The target was the broad specificity phosphatase PhoE from Propionibacteriales.

Target sequence: MTQMIHLVRHGRSAPDDARPAEEWPLHPDAGAGLTALRESGKLPVGARWFSSPEPKARATARALTGTSVGFVDGLREMTRPAQPWLGAQEWAALVRRCMSEPEVPAAPGWEAAAATADRVVGAVRRITDSCPDDDVVLVGHGTAWTLVVAALTRRPPDLQAWERLRMPDHCALRVDGEIAEIVSPWGAGEPVPDPS

Starting nanobody, numbered sequentially along the chain: QVQLQESGGGLVQAGGSLRVSCAASGRTLSDFSSAWFRQAPGKEREFLAAMDTRGSTEYGDSVRGRFTISRDYAKNSVDLQLDGLRPEDTAVYYCAARVVRSNDKNPFIEIYWGQGTQVTVSS

In silico complex, binder last:
């Protein structure tokens, strides 16, 4: 039996230096990217929708569908206490390290990548098991989705795709038994299908 | 773009006090988080204090209770009051600004550093 899983990365966030990233809302200007995704033809008709409870993911789901959305705590991003005095390149190096050493937290208080994978993959499998006859759309986060795709396709995490993810972004997986294949990859580098 | 310039360093006796100041230009203080660090020769840069865009403060363990971070919005400066100084507080004191930005692909952090001001505490 074949089931389609659509992974959506949330739309553009509105960073707030005084709040942790998990609390950041969707940016007021995020609408154009969300409209482009909604009108792209990539999202299924009649699917069951679920989302991470983080504000930017909830708002993304609401912008993309008029149907009910189940909120699932297990879909939240990797736990990463702020490293407030590291610039973007240093922060990206921490993420690369956590992927290369998945049993070791890359910084104090971070989830190890293996722990994040266990949590998020477990949540995804519980969702798909609960509605095996439905396609599903899951709204969530870049690092979490990179780990889900790796686990479900039995491949190493794709760090180059992770670095090129957009807000929003979309990946479709076909699941046939225990293993998934990528049917529609994340948008990568070319602006034509993504209004960036 | 934020430019930072520290001032107020100097020589002070142990047990004394000093106020270092960081003048910011290019952005108002409400647009970025501010912090003070220090670095002695041969040591790693040490976090001392920070104040976020909403005025909430955080202090490093070694200086909690002795150092106080504050802002002067009229001068667009972030200041650090250094009390109960000890010889081990001798270091170059650096101001930093953190600006959080977003584009269509990612949020990202830009960090700007001042050139530093020397504080020397004699015994």
């Amino acid at each position: 039996m074949t089931q389609m899983i659509h992974l959506v990365r949330h739309g553009r966030s509105a960073p707030d230096d005084a709040r942790p990233a998990e609390e950041w809302p969707l940016h007021p200007d995020a609408g154009a990217g969300l409209t482009a995704l909604r009108e792209s033809g990539k999202l299924p008709v009649g699917a069951r929708w679920f989302s991470s409870p983080e504000p930017k993911a909830r708002a993304t789901a609401r912008a993309l569908t008029g149907t009910s959305v189940g909120f699932v705590d297990g879909l939240r991003e990797m736990t990463r206490p702020a490293q407030p005095w590291l610039g973007a390149q240093e922060w990206a190096a921490l993420v690369r390290r956590c992927m290369s050493e998945p049993e070791v937290p890359a910084a104090p208080g971070w989830e190890a990548a293996a722990a994040t994978a266990d949590r998020v993959v477990g949540a995804v499998r519980r969702i798909t098991d609960s509605c095996p006859d439905d396609d599903v759309v899951l709204v969530g986060h870049g690092t979490a989705w990179t780990l889900v795709v790796a686990a479900l396709t039995r491949r190493p995490p794709d760090l180059q795709a992770w670095e090129r993810l957009r807000m929003p972004d979309h990946c479709a997986l076909r699941v046939d038994g225990e293993i998934a294949e990528i049917v529609s990859p994340w948008g990568a580098g070319e602006p034509v299908p993504d209004p960036s | 773009q934020v430019q930072l310039q520290e001032s107020g360093g100097g020589l002070v006796q142990a047990g004394g006090s000093l106020r270092v100041s960081c003048a910011a230009s290019g952005r108002t203080l409400s647009d970025f988080s501010s912090a003070w660090f220090r670095q002695a020769p041969g040591k790693e840069r040490e976090f001392l204090a920070a104040m976020d865009t909403r005025g909430s403060t955080e202090y490093g363990d070694s200086v909690r209770g002795r150092f106080t971070i504050s802002r002067d919005y009229a001068k667009n400066s972030v200041d650090l009051q250094l009390d109960g100084l000890r010889p081990e507080d001798t270091a170059v004191y650096y101001c930093a600004a953190r600006v959080v930005r977003s584009n269509d692909k990612n949020p990202f952090i830009e960090i700007y550093w001042g050139q530093g001001t020397q504080v020397t505490v004699s015994s």

All structures were computed, and the effects on binding are predictions that have not been tested by experiment.

The first design, N106R in CDR3, was predicted to be helpful. The binder's Asn106 had hydrogen-bonded to target Arg9. Arginine instead reached a target helix, where it hydrogen-bonded to the backbone of Trp162 and Glu163 and lay against Glu163. A long, positively charged hydrogen-bond donor suits backbone carbonyls near an acidic residue, which probably explained the gain. This design became the parent.

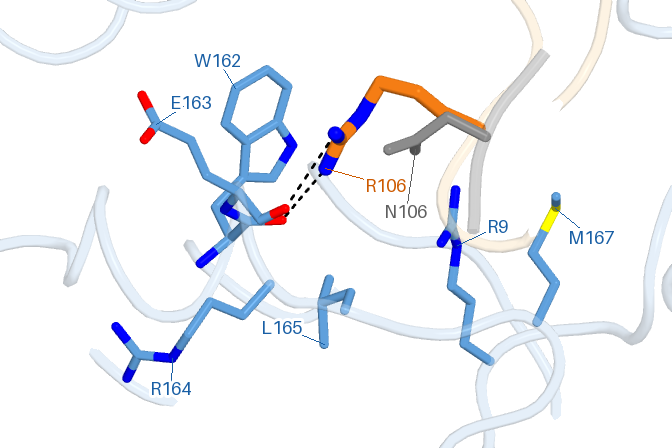
N106R with target Arg9, Trp162 and Glu163, showing the old side chain in gray, the new one in orange and the target's residues in blue. In every panel, a dashed line is a polar contact in that particular model; a bond that most other predictions lack is treated as absent in the text.

D104L, also in CDR3, was predicted to be harmless but no improvement. Leucine gave up the salt bridge from Asp104 to target Arg166 and kept the main-chain hydrogen bond with target Met167. Nearby, the backbone of binder Ser102 gained a hydrogen bond to target Arg12. Either the salt bridge was worth little or the new bond made up for it. The parent was kept.

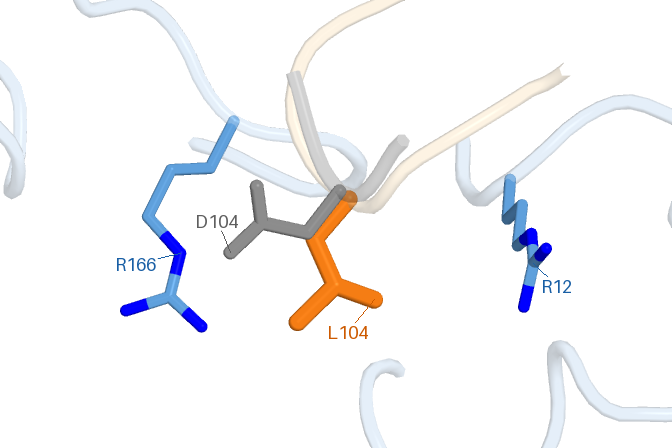
D104L beside target Arg12 and Arg166.

The neighboring edit K105R was predicted to be neutral. Both lysine and arginine hydrogen-bonded to target Arg9 through their backbone, while the packing shifted from target Arg166 to Arg164 and Leu165. The swap preserved the charge and seemed to trade one contact surface for a comparable one, and it was not carried forward.

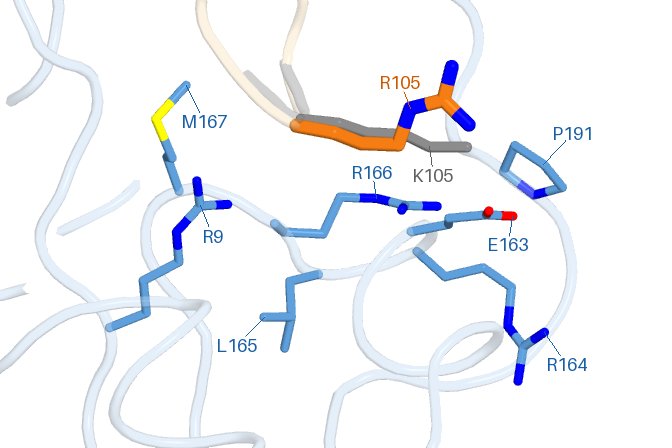
K105R among target Arg9, Arg164, Leu165 and Arg166.

R98A, near the start of CDR3, was predicted to be very harmful. In the parent, Arg98 formed a salt bridge with target Asp17, hydrogen-bonded to the backbone of target Pro84, and rested against Pro84 and Trp85. It thus linked two separate target loops, which a methyl group could not do. With alanine, the binder could not be placed reliably on the target, and the edit was rejected.

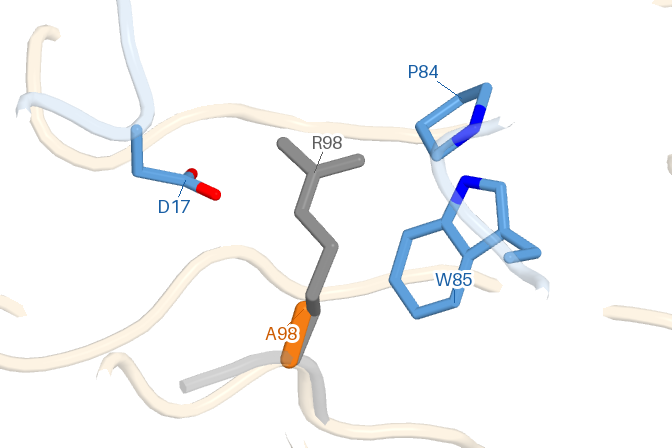
R98A laid onto the parent's pose, with target Asp17, Pro84 and Trp85.

The four CDR3 edits R98A/S102N/I109V/I111R were together predicted to be severely harmful. In the parent, Ser102 touched target Pro15, Ile109 shared a main-chain hydrogen bond with target Ala88, and Ile111 covered target Trp85, Leu86 and Gly87. The new design had no dependable binding mode and was dropped. Because R98A had done as much alone, the result said little about the other three edits.

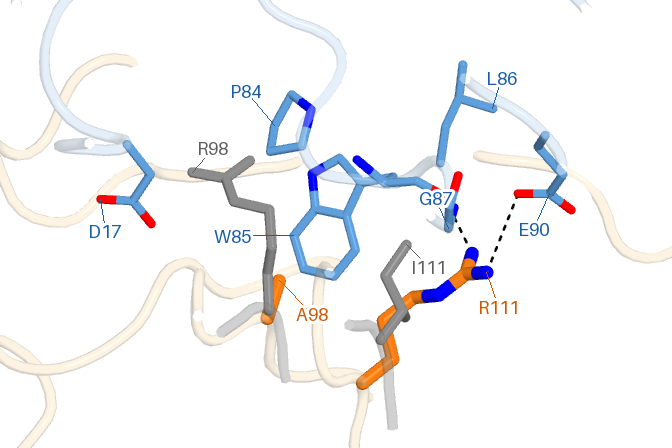
I111R and R98A near target Asp17, Pro84, Trp85, Leu86 and Gly87.

For S34N/R54M/K105E/I111G, spread over all three CDRs, the predicted effect was strongly harmful. Ser34 had only grazed target Trp85, but Arg54 had formed a salt bridge with target Asp16 and leaned on Ala18. Glutamate reversed the charge at binder position 105, and glycine removed the side chain that had covered target Trp85 to Gly87. The model settled on no clear pose, and the damage could not be assigned to any one edit. The parent stayed.

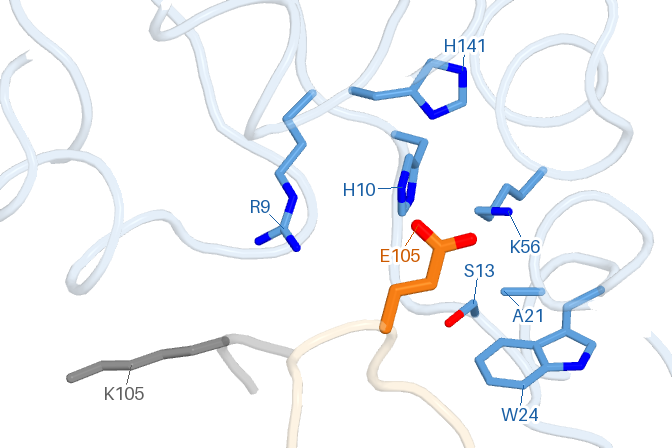
K105E laid onto the parent's pose, with target Arg9, His10, Trp24 and Lys56.

R98F was predicted to be highly harmful. Phenylalanine offered a large surface that might have packed against target Pro84 and Trp85, but it could neither pair with Asp17 nor donate a side-chain hydrogen bond to the Pro84 backbone. As with alanine, the binder's placement became uncertain. The two edits suggested that this position needed arginine's polar end and that bulk alone would not serve. Arg98 was retained.

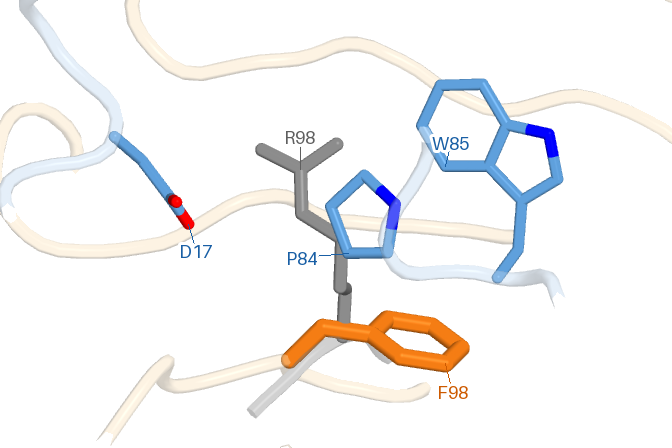
R98F with target Asp17, Pro84 and Trp85.

R106F, in CDR3, was predicted to be harmful. The ring could not reproduce arginine's hydrogen bonds to the backbone of target Trp162 and Glu163, and it only brushed Arg9 and Met167. Binder Asp104 also lost its salt bridge with target Arg166, although Ser102 gained a backbone hydrogen bond to target Arg12. The missing bonds to the helix were the likeliest cost, and the edit was discarded.

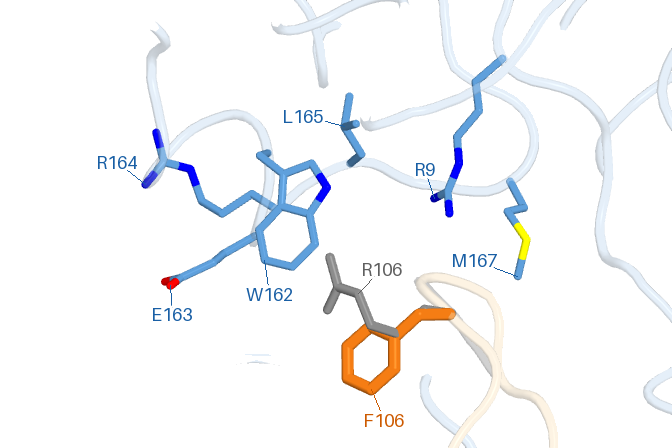
R106F near target Arg9, Trp162, Glu163 and Met167.

Removing that side chain with R106G was also predicted to be harmful. Glycine made only faint contact with target Met167, and the adjacent binder Pro107 no longer packed against that methionine. Besides losing the bonds to the helix, glycine may have loosened this stretch of CDR3. The parent was unchanged.

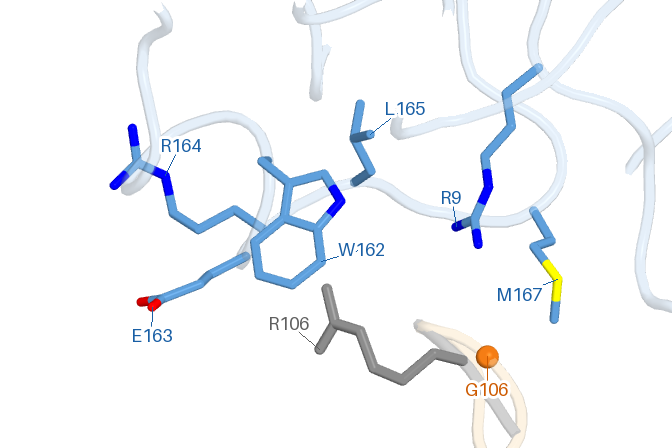
R106G near target Trp162, Glu163 and Met167.

Further along CDR3, I109N was predicted to be helpful. Ile109 had engaged target Ala88 through its main chain alone, whereas asparagine hydrogen-bonded to the backbone of target Pro84 and Leu86. An amide can satisfy exposed backbone groups that a hydrocarbon side chain cannot, a plausible source of the gain. Elsewhere, binder Ser102 gained its backbone bond to target Arg12, and binder Asp104 lost its salt bridge with target Arg166. This design became the parent, carrying N106R/I109N.

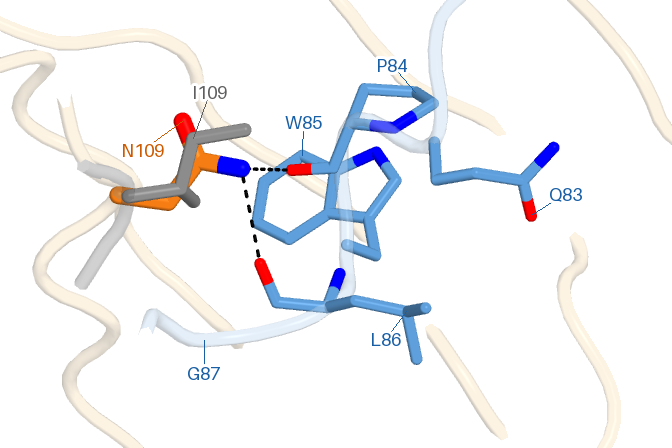
I109N beside the target loop from Gln83 to Gly87.

S34Y/R54Q/A96S/P107I, which touched all three CDRs, was predicted to be harmful. The binder moved to a different pose. Tyr34 and Gln54 made no consistent target contact, and Ser96 only skimmed target Ser68, whereas Ala96 had rested on Trp85. Pro107 had sat against target Trp24 and Met167, but isoleucine met Val72, Arg126, Ile127 and Ser130. Losing proline's rigidity or the salt bridge from binder Arg54 to target Asp16 may have contributed, though no edit was isolated. The design was set aside.

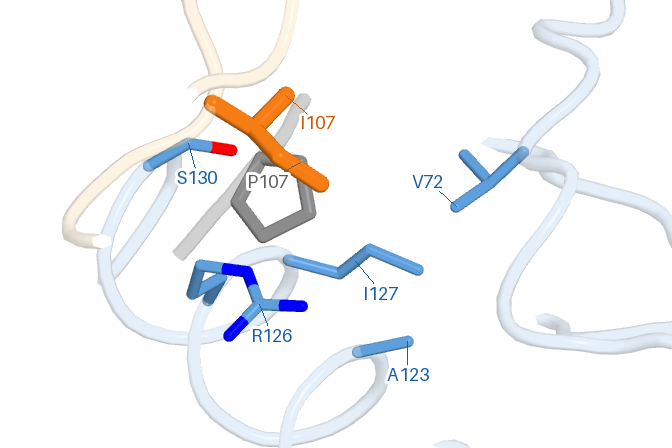
P107I with target Val72, Arg126, Ile127 and Ser130, with the old binder laid onto the new pose.

On the parent containing Asn109, D104L was again predicted to be harmless, with no real gain. This time the aspartate had no salt bridge to lose. Leucine kept the main-chain hydrogen bond with target Met167 and added contact with target Pro195. That contact, close to the target's C-terminus, apparently counted for little, and Asp104 stayed.

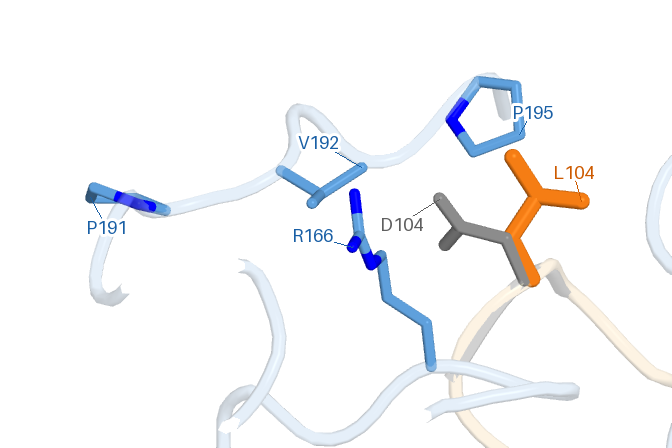
D104L near target Arg166, Val192 and Pro195.

R106D was predicted to be very harmful. Aspartate formed a salt bridge with target Arg9 but gave up the hydrogen bonds to the backbone of Trp162 and Glu163. A carboxylate cannot donate to carbonyls, and it may have been repelled by Glu163. Asparagine, phenylalanine, glycine and aspartate had all fared worse than arginine, which suggested that reaching the helix mattered more than engaging Arg9. The parent kept Arg106.

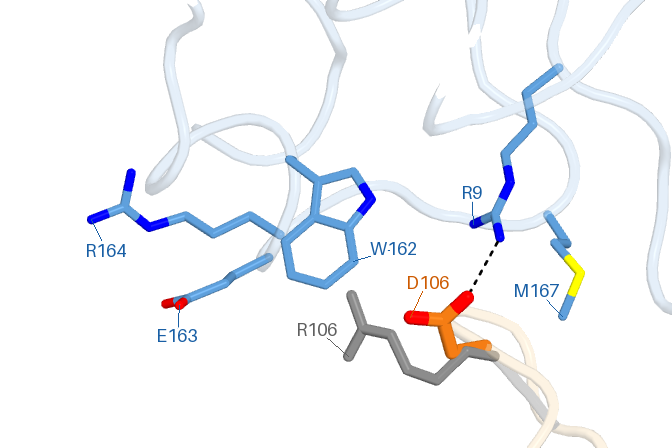
R106D with target Arg9, Trp162 and Glu163.

The conservative CDR1 edit A35V was predicted to be strongly harmful. Valine packed against target Trp85, as alanine had. Binder Thr53 lost contact with target Asp17, while binder Asn109 gained contact with target Pro84. These modest changes did not explain so large a loss, although the branched side chain may have crowded the tryptophan and shifted the binder. The edit was not kept.

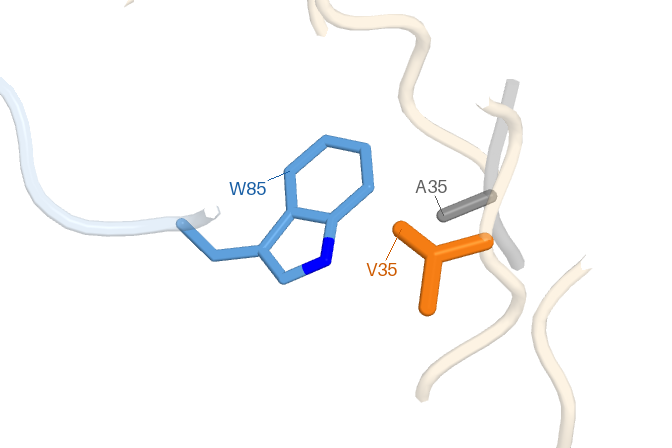
A35V against target Trp85.

D52N/R54H/V100I/K105H, with two edits in CDR2 and two in CDR3, was predicted to be helpful. Asp52 had sat close to the like-charged target Asp17, and neutral asparagine packed against it instead. His54 replaced the salt bridge to target Asp16 with a hydrogen bond, kept contact with Ala18, and removed a positive charge from beside Arg19. Ile100 covered target Pro15 and Asp17, as valine had. His105 kept the backbone bond to target Arg9, added hydrogen bonds to the backbone of Arg164 and Leu165, and packed against both of them and Val192.

Around these edits, binder Thr53 gained a hydrogen bond to target Asp17, and binder Arg106 came to rest on target Trp162, though also near the like-charged Arg9. Binder Ser102 lost its backbone bond to target Arg12 and its contact with Pro15. Reduced charge repulsion in CDR2 and the new bonds from His105 were both plausible contributors, but their effects could not be separated. All four edits passed into the new parent.

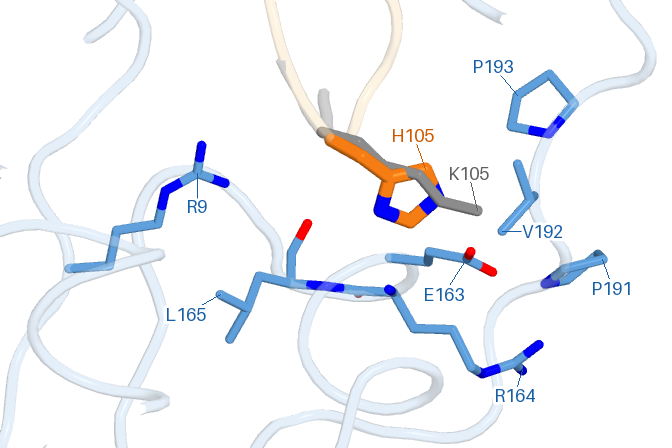
K105H with target Arg9, Arg164, Leu165 and Val192.

I111F, in CDR3, was predicted to be harmful. Phenylalanine kept isoleucine's contacts with target Trp85 and Leu86 and extended to Gly87. However, Trp85 lost contact with binder Ala96 and gained it with binder Ala50, and binder Arg106 drew away from target Trp162 and Arg9. The larger ring seemed to disturb the fit around Trp85, so Ile111 was retained.

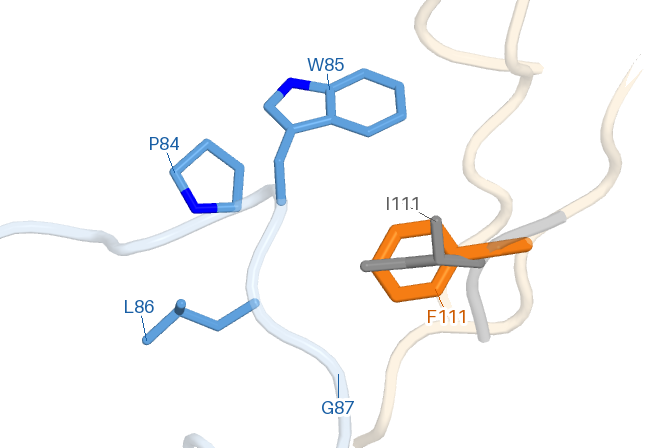
I111F against target Trp85, Leu86 and Gly87.

D104Y was predicted to be neither helpful nor harmful. In this parent, Asp104 formed a salt bridge with target Arg12. Tyrosine exchanged that for a main-chain hydrogen bond with target Met167 and packing against Val192, Pro193 and Asp194, while binder His105 lost its contact with Val192. As with leucine, the exchange appeared to balance out, and the parent stood.

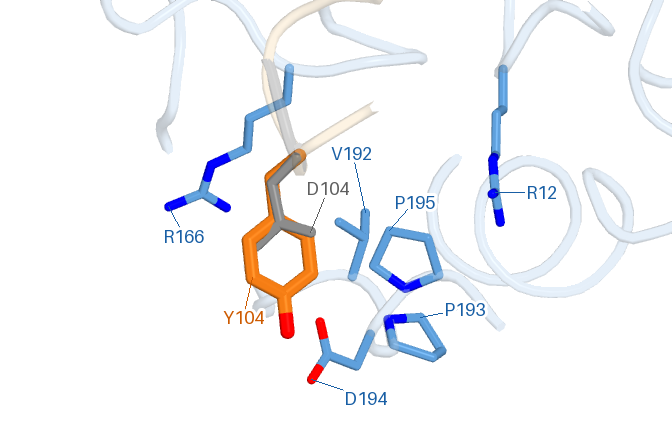
D104Y near target Arg12, Val192, Pro193 and Asp194.

The best design overall carried D52N/R54H/V100I/K105H/N106R/I109N. It was predicted to be a large improvement on the starting nanobody, and its interface was modeled with confidence.

Final sequence: QVQLQESGGGLVQAGGSLRVSCAASGRTLSDFSSAWFRQAPGKEREFLAAMNTHGSTEYGDSVRGRFTISRDYAKNSVDLQLDGLRPEDTAVYYCAARVIRSNDHRPFNEIYWGQGTQVTVSS

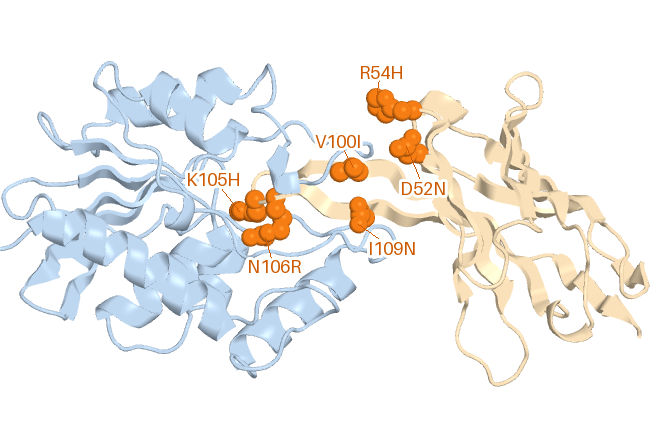
The whole final complex, with the target in pale blue, the binder in pale orange and the side chains that differ from the start as orange spheres.

The predictions favored a close fit around target Trp85, which was surrounded by binder Ser33, Ala35, Phe37, Ala96, Arg98 and Ile111. Position 35 did better with alanine than with valine, and position 111 better with isoleucine than with phenylalanine, so extra bulk there was best avoided. Arg98 tolerated neither replacement tried. In the final model it still hydrogen-bonded to the target's Pro84 backbone and packed against Pro84 and Trp85, even though its salt bridge with Asp17 was gone.

The predictions also favored side chains that could hydrogen-bond to the target's exposed backbone. These were arginine at binder position 106, reaching target Trp162 and Glu163, and asparagine at 109, reaching target Gln83, Pro84 and Leu86. Phenylalanine, glycine and especially aspartate were disfavored at 106. Histidine at 105 followed the same pattern at target Arg164 and Leu165, but it was supported only as part of a group, along with Ile100 and the neutral polar Asn52 and His54 facing target Asp16 and Asp17. Binder Pro107, against target Trp24 and Met167, was never changed alone and was safest left in place. Position 104 accepted aspartate, leucine or tyrosine with little predicted difference.